# Side-chain chemistry at the interface of a minibinder and a DUF3806 domain

The starting design is a 70-residue minibinder of three helices and a C-terminal loop. It lays its second helix and that loop against the target, a DUF3806 domain-containing protein from Planctomycetota. Every structure and effect described here comes from computation rather than measurement.

Target sequence: MDQKLKDLVRRKQKQSEGGPKIDWDERRDTYLKAVHDLYSRIEEVLAEPIEDHTVHRRRSSKDLTEDFIGTYAVDDLILWFGDEQVRFSPRGRNILGAEGRVDVIGERGVAHLIFDGATWRVIQSRQPTLRTAPLDEGVIADMFNSVMRD

Starting design: SEKEKYEKAYKILKEYVKYLKEEYEKTKNPEVGFQYYQAKKLLPQFEKALKNGDYKKLKQLSDMMILFID

Modelled complex:
């Protein structure tokens, strides 16, 4: 068999080994549920100020496009602390080193949330080693302070 | 500097590609294999962007991983 033909056959075999073994719809659906659960947690922590209208919230749909998964809809969560906006922006499921990512974007900075397959965590530092923290109320407060105006 | 930040990120990515290759060979875990595929695909693009001083591209590539600071 010609060498060019052998190379083609080998290349197609290797391509198929990565695709059929991963359920891309399940990965997408797991990420979307994780994002929904993240937003529920944030809204739970902020329930009192949301209820008394001290904090306003809104969902805004956008599309993400990722290799193998394709294009799918996901919501940003947008919060207003008075006139100051903080946006939770999903970045995708196929993130190297995590099982999903959401960025928290404020006027002074960005915090990075990662899904580890079970829980959402905030990245506290990447050097000298990756340090993360679970999203308890104190950590969530620190996160907001780190991205918002003084 | 911004250049130093992305040079550190590139070094970390190179080490991670090596780690993922070894883990995939040991475990044959499809998830590890996919992460290795992603990392291996990113590495030459990151190297090229560094050589060209293309910080817009470097930021775009960085958004696909958590291994370094944005």
């Amino acid at each position: 068999m010609d060498q060019k033909l052998k190379d083609l056959v080998r290349r197609k075999q290797k391509q198929s080994e990565g695709g059929p073994k991963i359920d891309w719809d399940e990965r997408r659906d797991t990420y979307l549920k994780a994002v929904h659960d993240l937003y529920s947690r944030i809204e739970e922590v902020l329930a009192e100020p949301i209820e008394d209208h001290t904090v306003h919230r809104r969902r805004s749909s956008k599309d993400l496009t990722e290799d193998f998964i394709g294009t799918y809809a996901v919501d940003d969560l947008i919060l207003w602390f008075g006139d100051e906006q903080v946006r939770f922006s999903p970045r995708g499921r196929n993130i190297l080193g995590a099982e999903g990512r959401v960025d928290v974007i404020g006027e002074r900075g960005v915090a990075h949330l990662i899904f580890d397959g079970a829980t959402w965590r905030v990245i506290q530092s990447r050097q000298p080693t990756l340090r993360t923290a679970p999203l308890d109320e104190g950590v969530i407060a620190d996160m907001f302070n780190s991205v918002m105006r003084d | 500097s911004e250049k130093e930040k992305y040079e550190k990120a590139y070094k970390i990515l190179k080490e991670y590609v090596k780690y993922l290759k070894e883990e995939y060979e040991k475990t044959k875990n499809p998830e590890v294999g996919f992460q290795y595929y992603q990392a291996k695909k990113l590495l030459p693009q990151f190297e090229k962007a560094l050589k060209n001083g293309d910080y817009k591209k470097l930021k775009q590539l960085s958004d696909m991983m958590i291994l370094f600071i944005d």

On the binder's helix 2, F34 lies among target I22, W24, F68 and N94, while E31 and K41 form salt bridges with target R27 and D67. Binder Y16, A39 and M65 gather around L96, on a target loop. Binder M64 and I66 hydrogen bond to that leucine from backbone to backbone, and the I66 side chain reaches target strand residues I114 and I123.

Each trial alters the working design, the best one found up to that point. Edits always refer to binder residues.

## Helix 2 and the C-terminal loop

Trial 1, Q38->M/I66->V, is predicted to bind better than the starting design. On helix 2, glutamine's hydrogen bond to the backbone of target N94 gives way to methionine lying along N94, I95 and L96. In the loop, valine keeps isoleucine's contacts with target L96, G97, I114 and I123, losing a backbone bond to R126. Binder Q35 also gains a bond to the backbone of target I95. Broader nonpolar contact may help, though neither edit is tested alone. Both enter the working design.

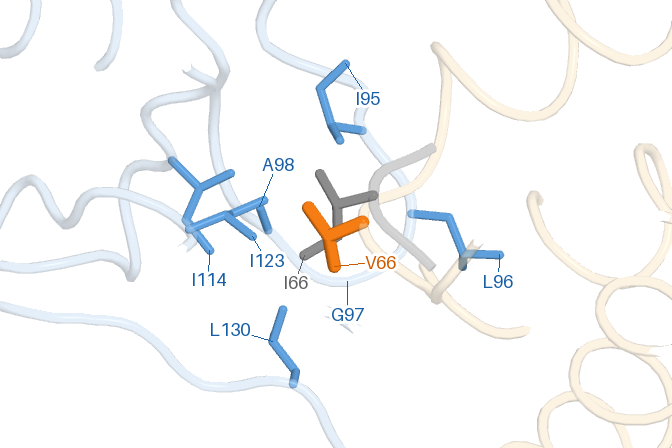
I66->V near target L96, G97, I114 and I123, with the old side chain in gray, the new one in orange and target residues in blue. Throughout, dashed lines are the polar contacts of just the one model drawn; some don't hold up in repeat predictions, and the text doesn't count them.

In trial 2, I12->Q/E31->F scores about level with the working design. Glutamine on helix 1 turns a glancing contact with target Q127 into a hydrogen bond. Phenylalanine only grazes target R27, giving up glutamate's salt bridges to R27 and R93 but also removing a negative charge near target E99. Gains and losses may cancel, and the pair is not kept.

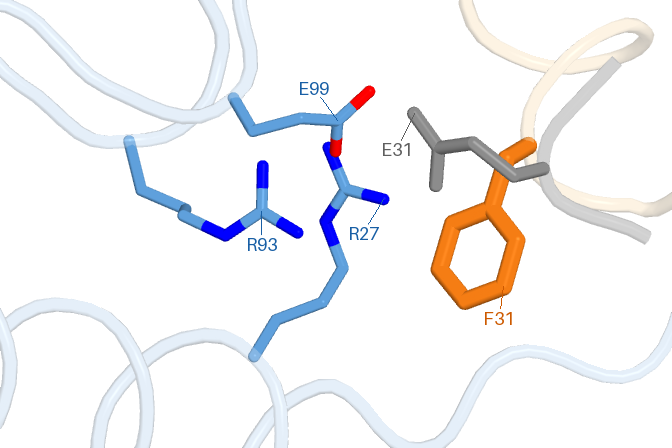
E31->F beside target R27, R93 and E99.

Trial 3, Y24->F/L67->F, is computed to be essentially neutral. Position 24, on helix 1, has no lasting target contact with either ring. In the loop, phenylalanine rests against target L96, which leucine only brushed, but the extra contact brings no evident benefit. Neither edit is retained.

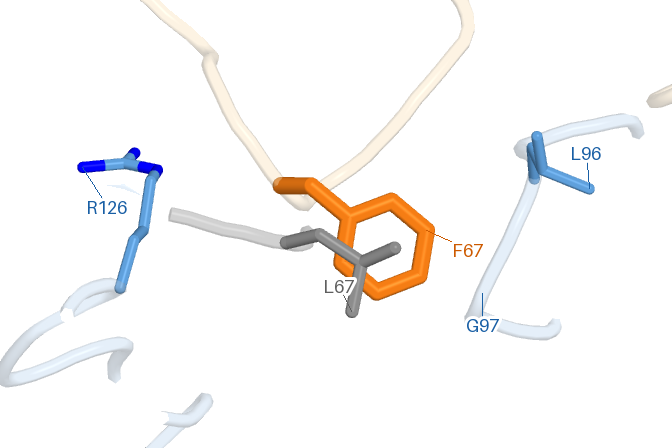
L67->F near target L96, G97 and R126.

With D70->N, trial 4 is predicted to bind about as well as the working design. The terminal aspartate has no consistent partner, and asparagine just reaches target H112. Charge seems to matter little at this end of the chain, and D70 stays.

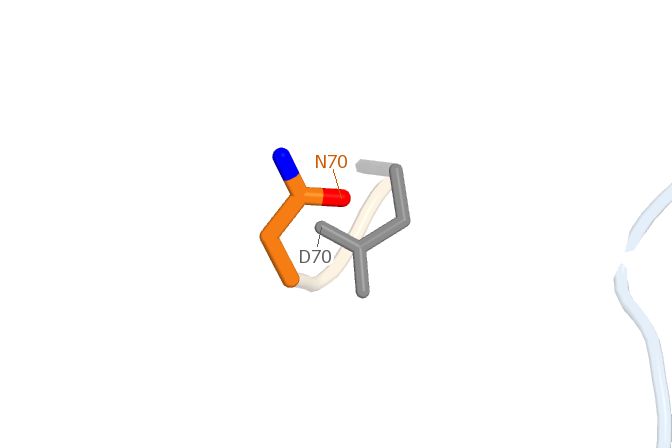
D70->N, with the old binder laid onto the new pose and no target residue near enough to draw.

The single edit of trial 5, M64->K, scores above the working design. This helix 3 residue bonds to target L96 through its backbone both before and after. Elsewhere, binder K41 recovers its salt bridge to target D67, but that also happens in trial 2 without improvement, so the contacts leave the gain largely unexplained. K64 is carried forward.

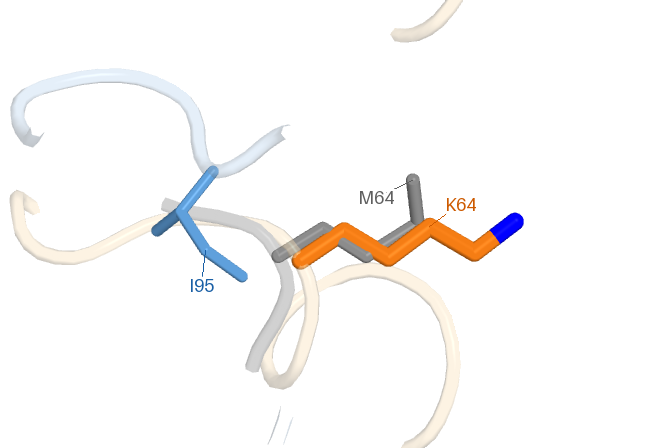
M64->K beside target I95.

## Helix 2 along the target's N94–A98 loop

Trial 6, Q35->V/M38->N/F68->Y, is computed to be strongly unfavorable, and the variant cannot be placed on the target with confidence. In the working design, Q35 hydrogen bonds to the backbone of target I95, G97 and A98, M38 lies against N94 and I95, and binder F68 makes a backbone bond to target R126. Valine has no polar group to replace the glutamine's, and asparagine is shorter and more polar than methionine. Either change could loosen helix 2, but the three edits cannot be separated, and all are dropped.

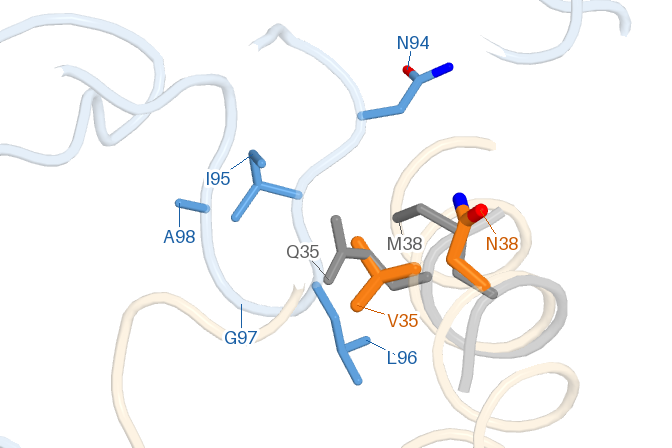
Q35->V/M38->N laid onto the earlier design's pose, beside target N94 through A98.

In trial 7, P30->F/M38->N scores far below the working design, again with no reliable placement. Proline, near the start of helix 2, had rested against target P20, where a bulky ring may fit poorly. The recurrence of N38 suggests that a short polar side chain is a poor substitute for methionine along target N94 and I95, although it never appears alone. The pair is discarded.

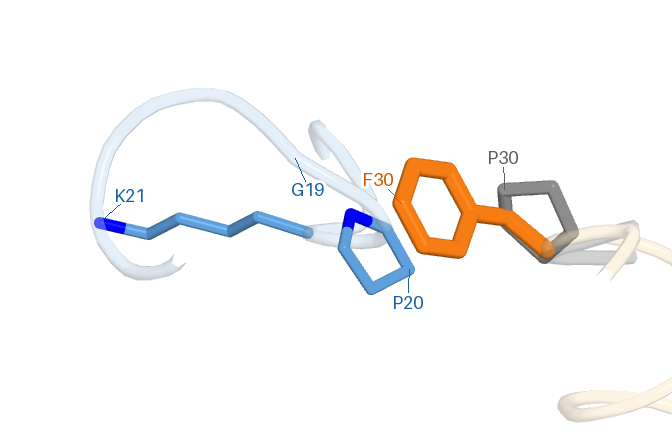
P30->F laid onto the earlier design's pose, near target G19, P20 and K21.

Trial 8, L42->G, leaves predicted binding about unchanged. Leucine on helix 2 touches target L96, and glycine gives up that contact. Since other binder residues also surround L96, this one appears dispensable. The working design nevertheless keeps L42.

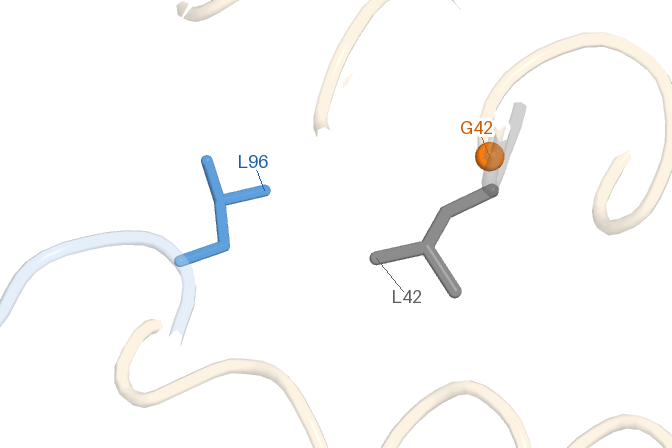
L42->G next to target L96.

## Helix 2 beside target W24 and R27

For trial 9, I12->L/F34->S is computed to be favorable. Leucine loses isoleucine's faint contact with target Q127. Phenylalanine had spanned target I22, W24, R27, F68 and N94, whereas serine touches only W24 and R27. Its neighbors gain partners, however: binder P30 forms a backbone bond to target R27, binder E31 meets E99, and binder Y37 meets I22. Binder L42 and V66 lose some contacts. Removing the ring may let helix 2 settle closer, though a contribution from L12 cannot be excluded. Both edits are adopted.

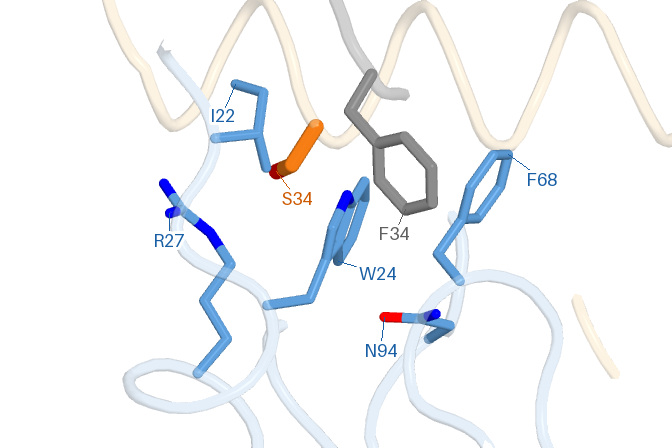
F34->S among target I22, W24, R27, F68 and N94.

Trial 10, P30->E/A39->I, is predicted to bind much worse. Glutamate preserves the backbone bond to target R27, and isoleucine touches target L96 as alanine did. Between them, though, binder Y37 loses target I22 and binder M38 loses W24, while S34 trades close packing against R27 for a hydrogen bond. Extra bulk facing L96, or the loss of proline's rigidity, may unsettle the helix. Neither edit is kept.

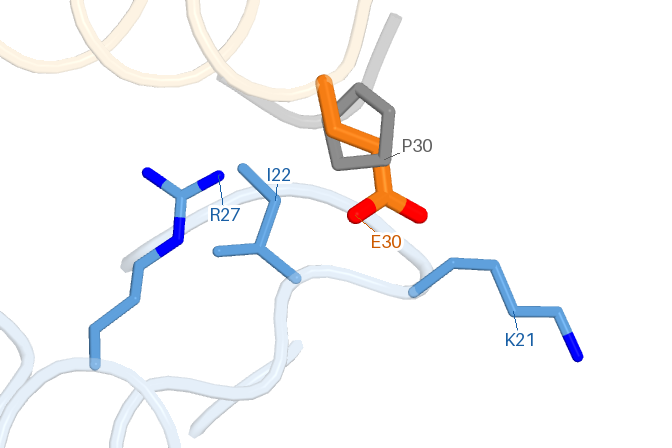
P30->E near target K21, I22 and R27.

In trial 11, E31->I/S34->E falls far below the working design in score. Isoleucine makes no lasting contact, and the salt bridges to target R27 and R93 pass from position 31 to the new glutamate, which also touches I22 and W24. The bond from binder P30 to R27 and the contact of binder Y37 with I22, both gained in trial 9, disappear. The bridges apparently cannot make up for a longer side chain at 34, and the pair is set aside.

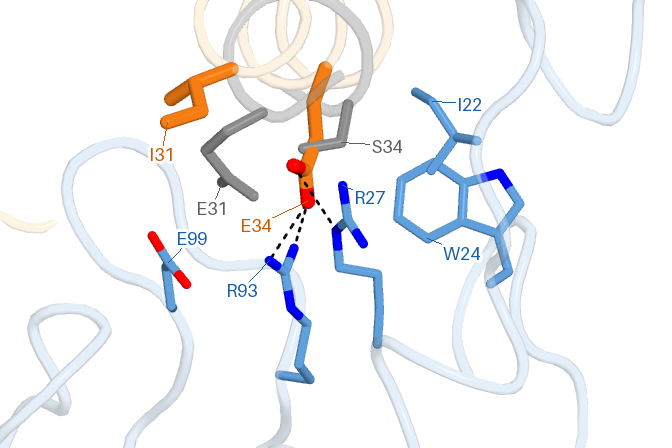
E31->I/S34->E beside target I22, W24, R27, R93 and E99.

The K8->T/S34->I variant of trial 12 is computed to be highly unfavorable. Position 8, on helix 1, only skims target Q127 with either residue. Isoleucine at 34 touches target I22 and W24 but leaves R27, and the binder moves on the target. Binder P30 loses its bond to R27 and Q35 its bond to A98, although binder D63 gains a salt bridge to target R101. Bulk at 34 is again the likelier cause, this time without a charge. Both edits are dropped.

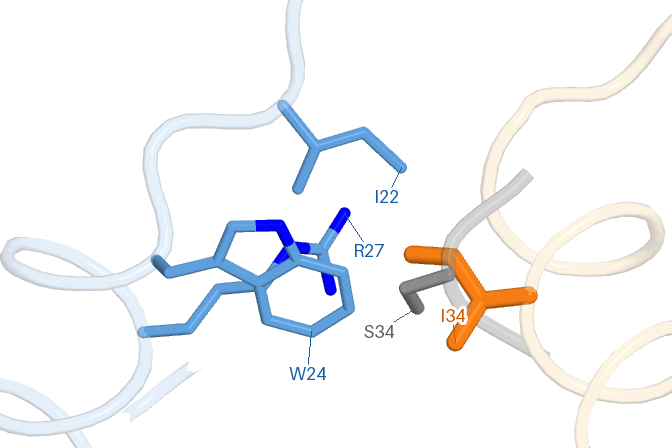
S34->I near target I22, W24 and R27.

## The binder surfaces flanking target L96

Trial 13, L13->M/V66->L, is predicted to bind worse. Methionine on helix 1 makes fuller contact with target L96. Valine at 66 had bonded to the L96 backbone and nestled against target G97, A98, I114 and L130. Leucine loses that bond and lies instead against R101, H112 and I123, with a backbone bond to R126, while binder I69 loses R101 and H112. The longer side chain seems to pull the binder's loop out of register. The pair is not retained.

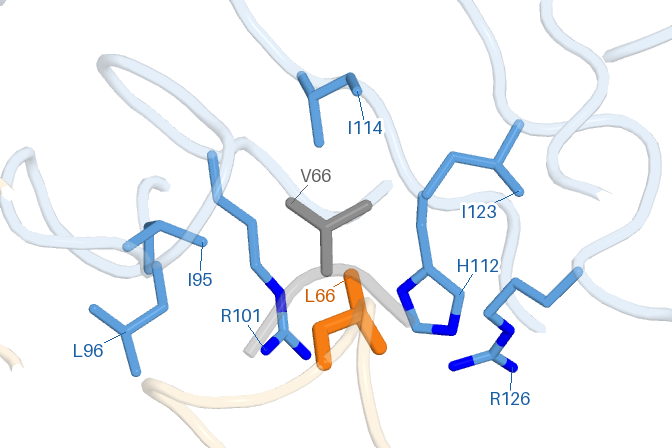
V66->L among target L96, R101, H112, I114, I123 and R126.

In trial 14, Q35->N/F68->H is predicted to bind far worse. Histidine, like the binder's phenylalanine before it, stays at the fringe near target R126. Asparagine keeps glutamine's amide but is one carbon shorter, and it loses the hydrogen bonds to the backbone of target I95, G97 and A98. Binder M38 also parts from target W24. Insufficient reach at 35 is the most plausible explanation, and neither edit goes forward.

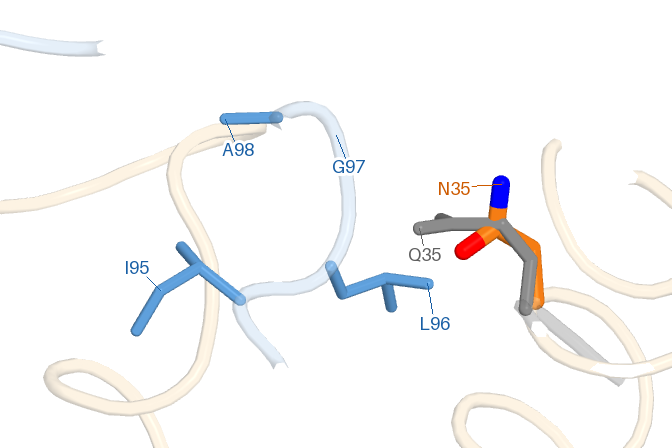
Q35->N beside target I95, L96, G97 and A98.

F46->A, in trial 15, scores far below the working design. Neither residue has a persistent target contact at this helix 2 position, yet binder Y37 loses target I22 and binder M38 loses W24. The phenylalanine may support the binder's own fold, holding the helix in place from behind. F46 remains.

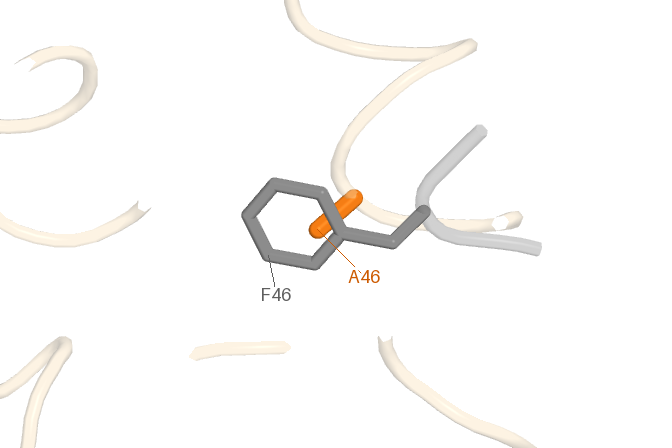
F46->A, with no target residue close enough to be drawn.

Trial 16, E31->Q/M38->L/F68->Y, is predicted to bind better. Glutamine replaces the salt bridges to target R27 and R93 with a hydrogen bond to R27, and removes the like charge beside target E99. Leucine keeps methionine's contacts with target W24, F68 and N94, though not L96. The binder's new Y68 remains marginal to target R126. Binder V66 and L67 gain contact with target L96 and L130 respectively, and binder K41 loses its salt bridge. Reduced repulsion and a compact nonpolar fit may both contribute, but no edit can be credited alone. All three join the working design.

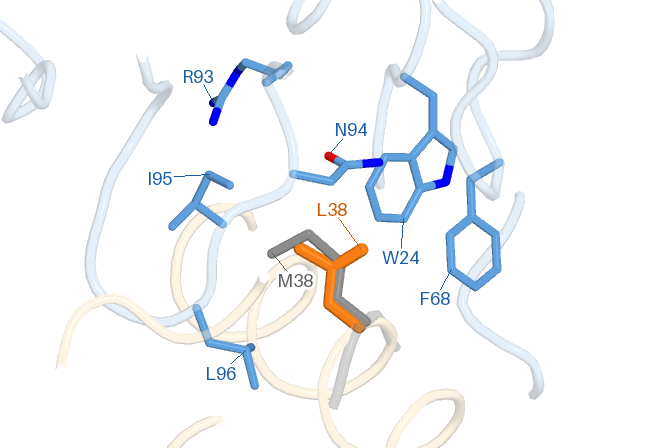
M38->L near target W24, F68, N94 and L96.

In trial 17, S34->F/V66->I restores two starting residues and is computed to be strongly unfavorable. Phenylalanine again extends to target F68 and N94, the binder changes position, and its L38 loses target W24 and F68. Isoleucine keeps the backbone bond to L96 but exchanges target G97 and L130 for R101 and I123. The ring at 34 may be taking space that L38 needs, and both positions appear to suit the smaller residue. S34 and V66 stay.

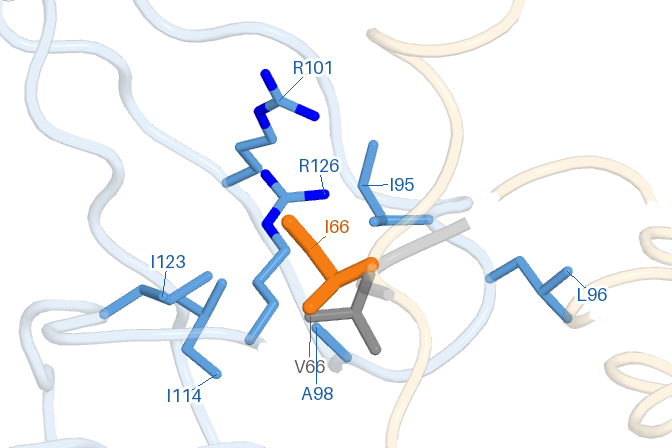
V66->I among target L96, R101, I114 and I123.

For trial 18, M65->F/I69->L scores far below the working design. Phenylalanine presses against target L96, which methionine only grazed. Leucine keeps isoleucine's contacts with target R101 and H112 and its backbone bond to R126, and adds packing against R126. Binder V66 loses target L130, which may reflect crowding in the loop, but the contacts do not explain so large a drop. The edits are not kept.

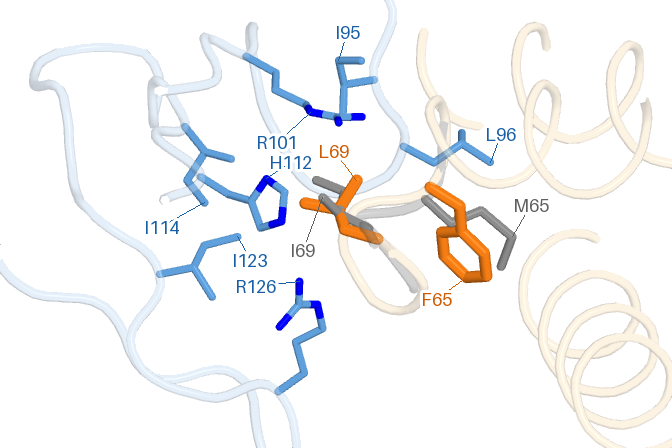
M65->F/I69->L near target L96, R101, H112 and R126.

## What the target wants from a binder

The best design is that of trial 16, which differs from the start by I12->L/E31->Q/F34->S/Q38->L/M64->K/I66->V/F68->Y. It is predicted to bind far better than the starting design, and its interface is modelled with confidence.

Final design: SEKEKYEKAYKLLKEYVKYLKEEYEKTKNPQVGSQYYLAKKLLPQFEKALKNGDYKKLKQLSDKMVLYID

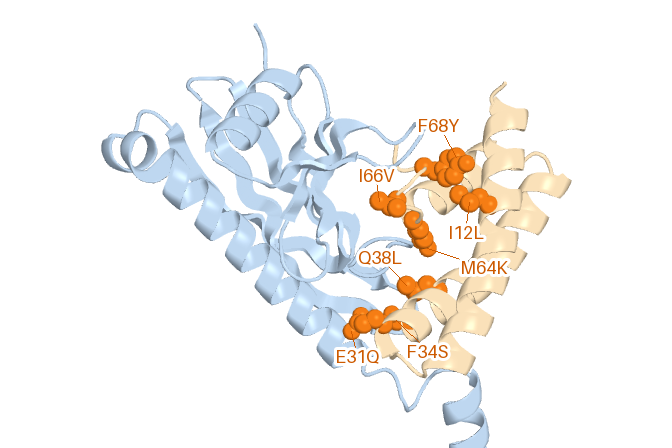
The final complex, with the target in pale blue, the binder in pale orange and the side chains that differ from the start as orange spheres.

The predictions favor a binder that holds the target's N94–A98 loop between helix 2 and its own C-terminal loop. On the helix, they favor glutamine at 35, long enough to bond to the backbone of target I95, G97 and A98, and leucine or methionine at 38, against target W24, F68 and N94. A small serine at 34 suits the space beside target W24 and R27, and a neutral glutamine at 31 can bond to R27 without opposing E99. Binder Y37 and K41 cover target F68, and the small A39 meets L96.

On the other side, the predictions favor backbone bonds to target L96 from positions 64 and 66, with lysine at 64 and a compact valine at 66 against target G97, I114 and L130. Binder L67 and I69 add nonpolar contact with target L130 and with R101 and H112, respectively.

The changes to avoid, mostly inferred from combined edits, are larger side chains at 34 or 66, shorter ones at 35, and asparagine at 38. Caution also applies to replacing P30, A39, M65 or I69, and the large F46 should stay even though it lies outside the interface. Extra salt bridges or bulk around L96 bring no dependable gain. The predictions instead favor side chains sized to let the helix and loop lie close to the target's backbone.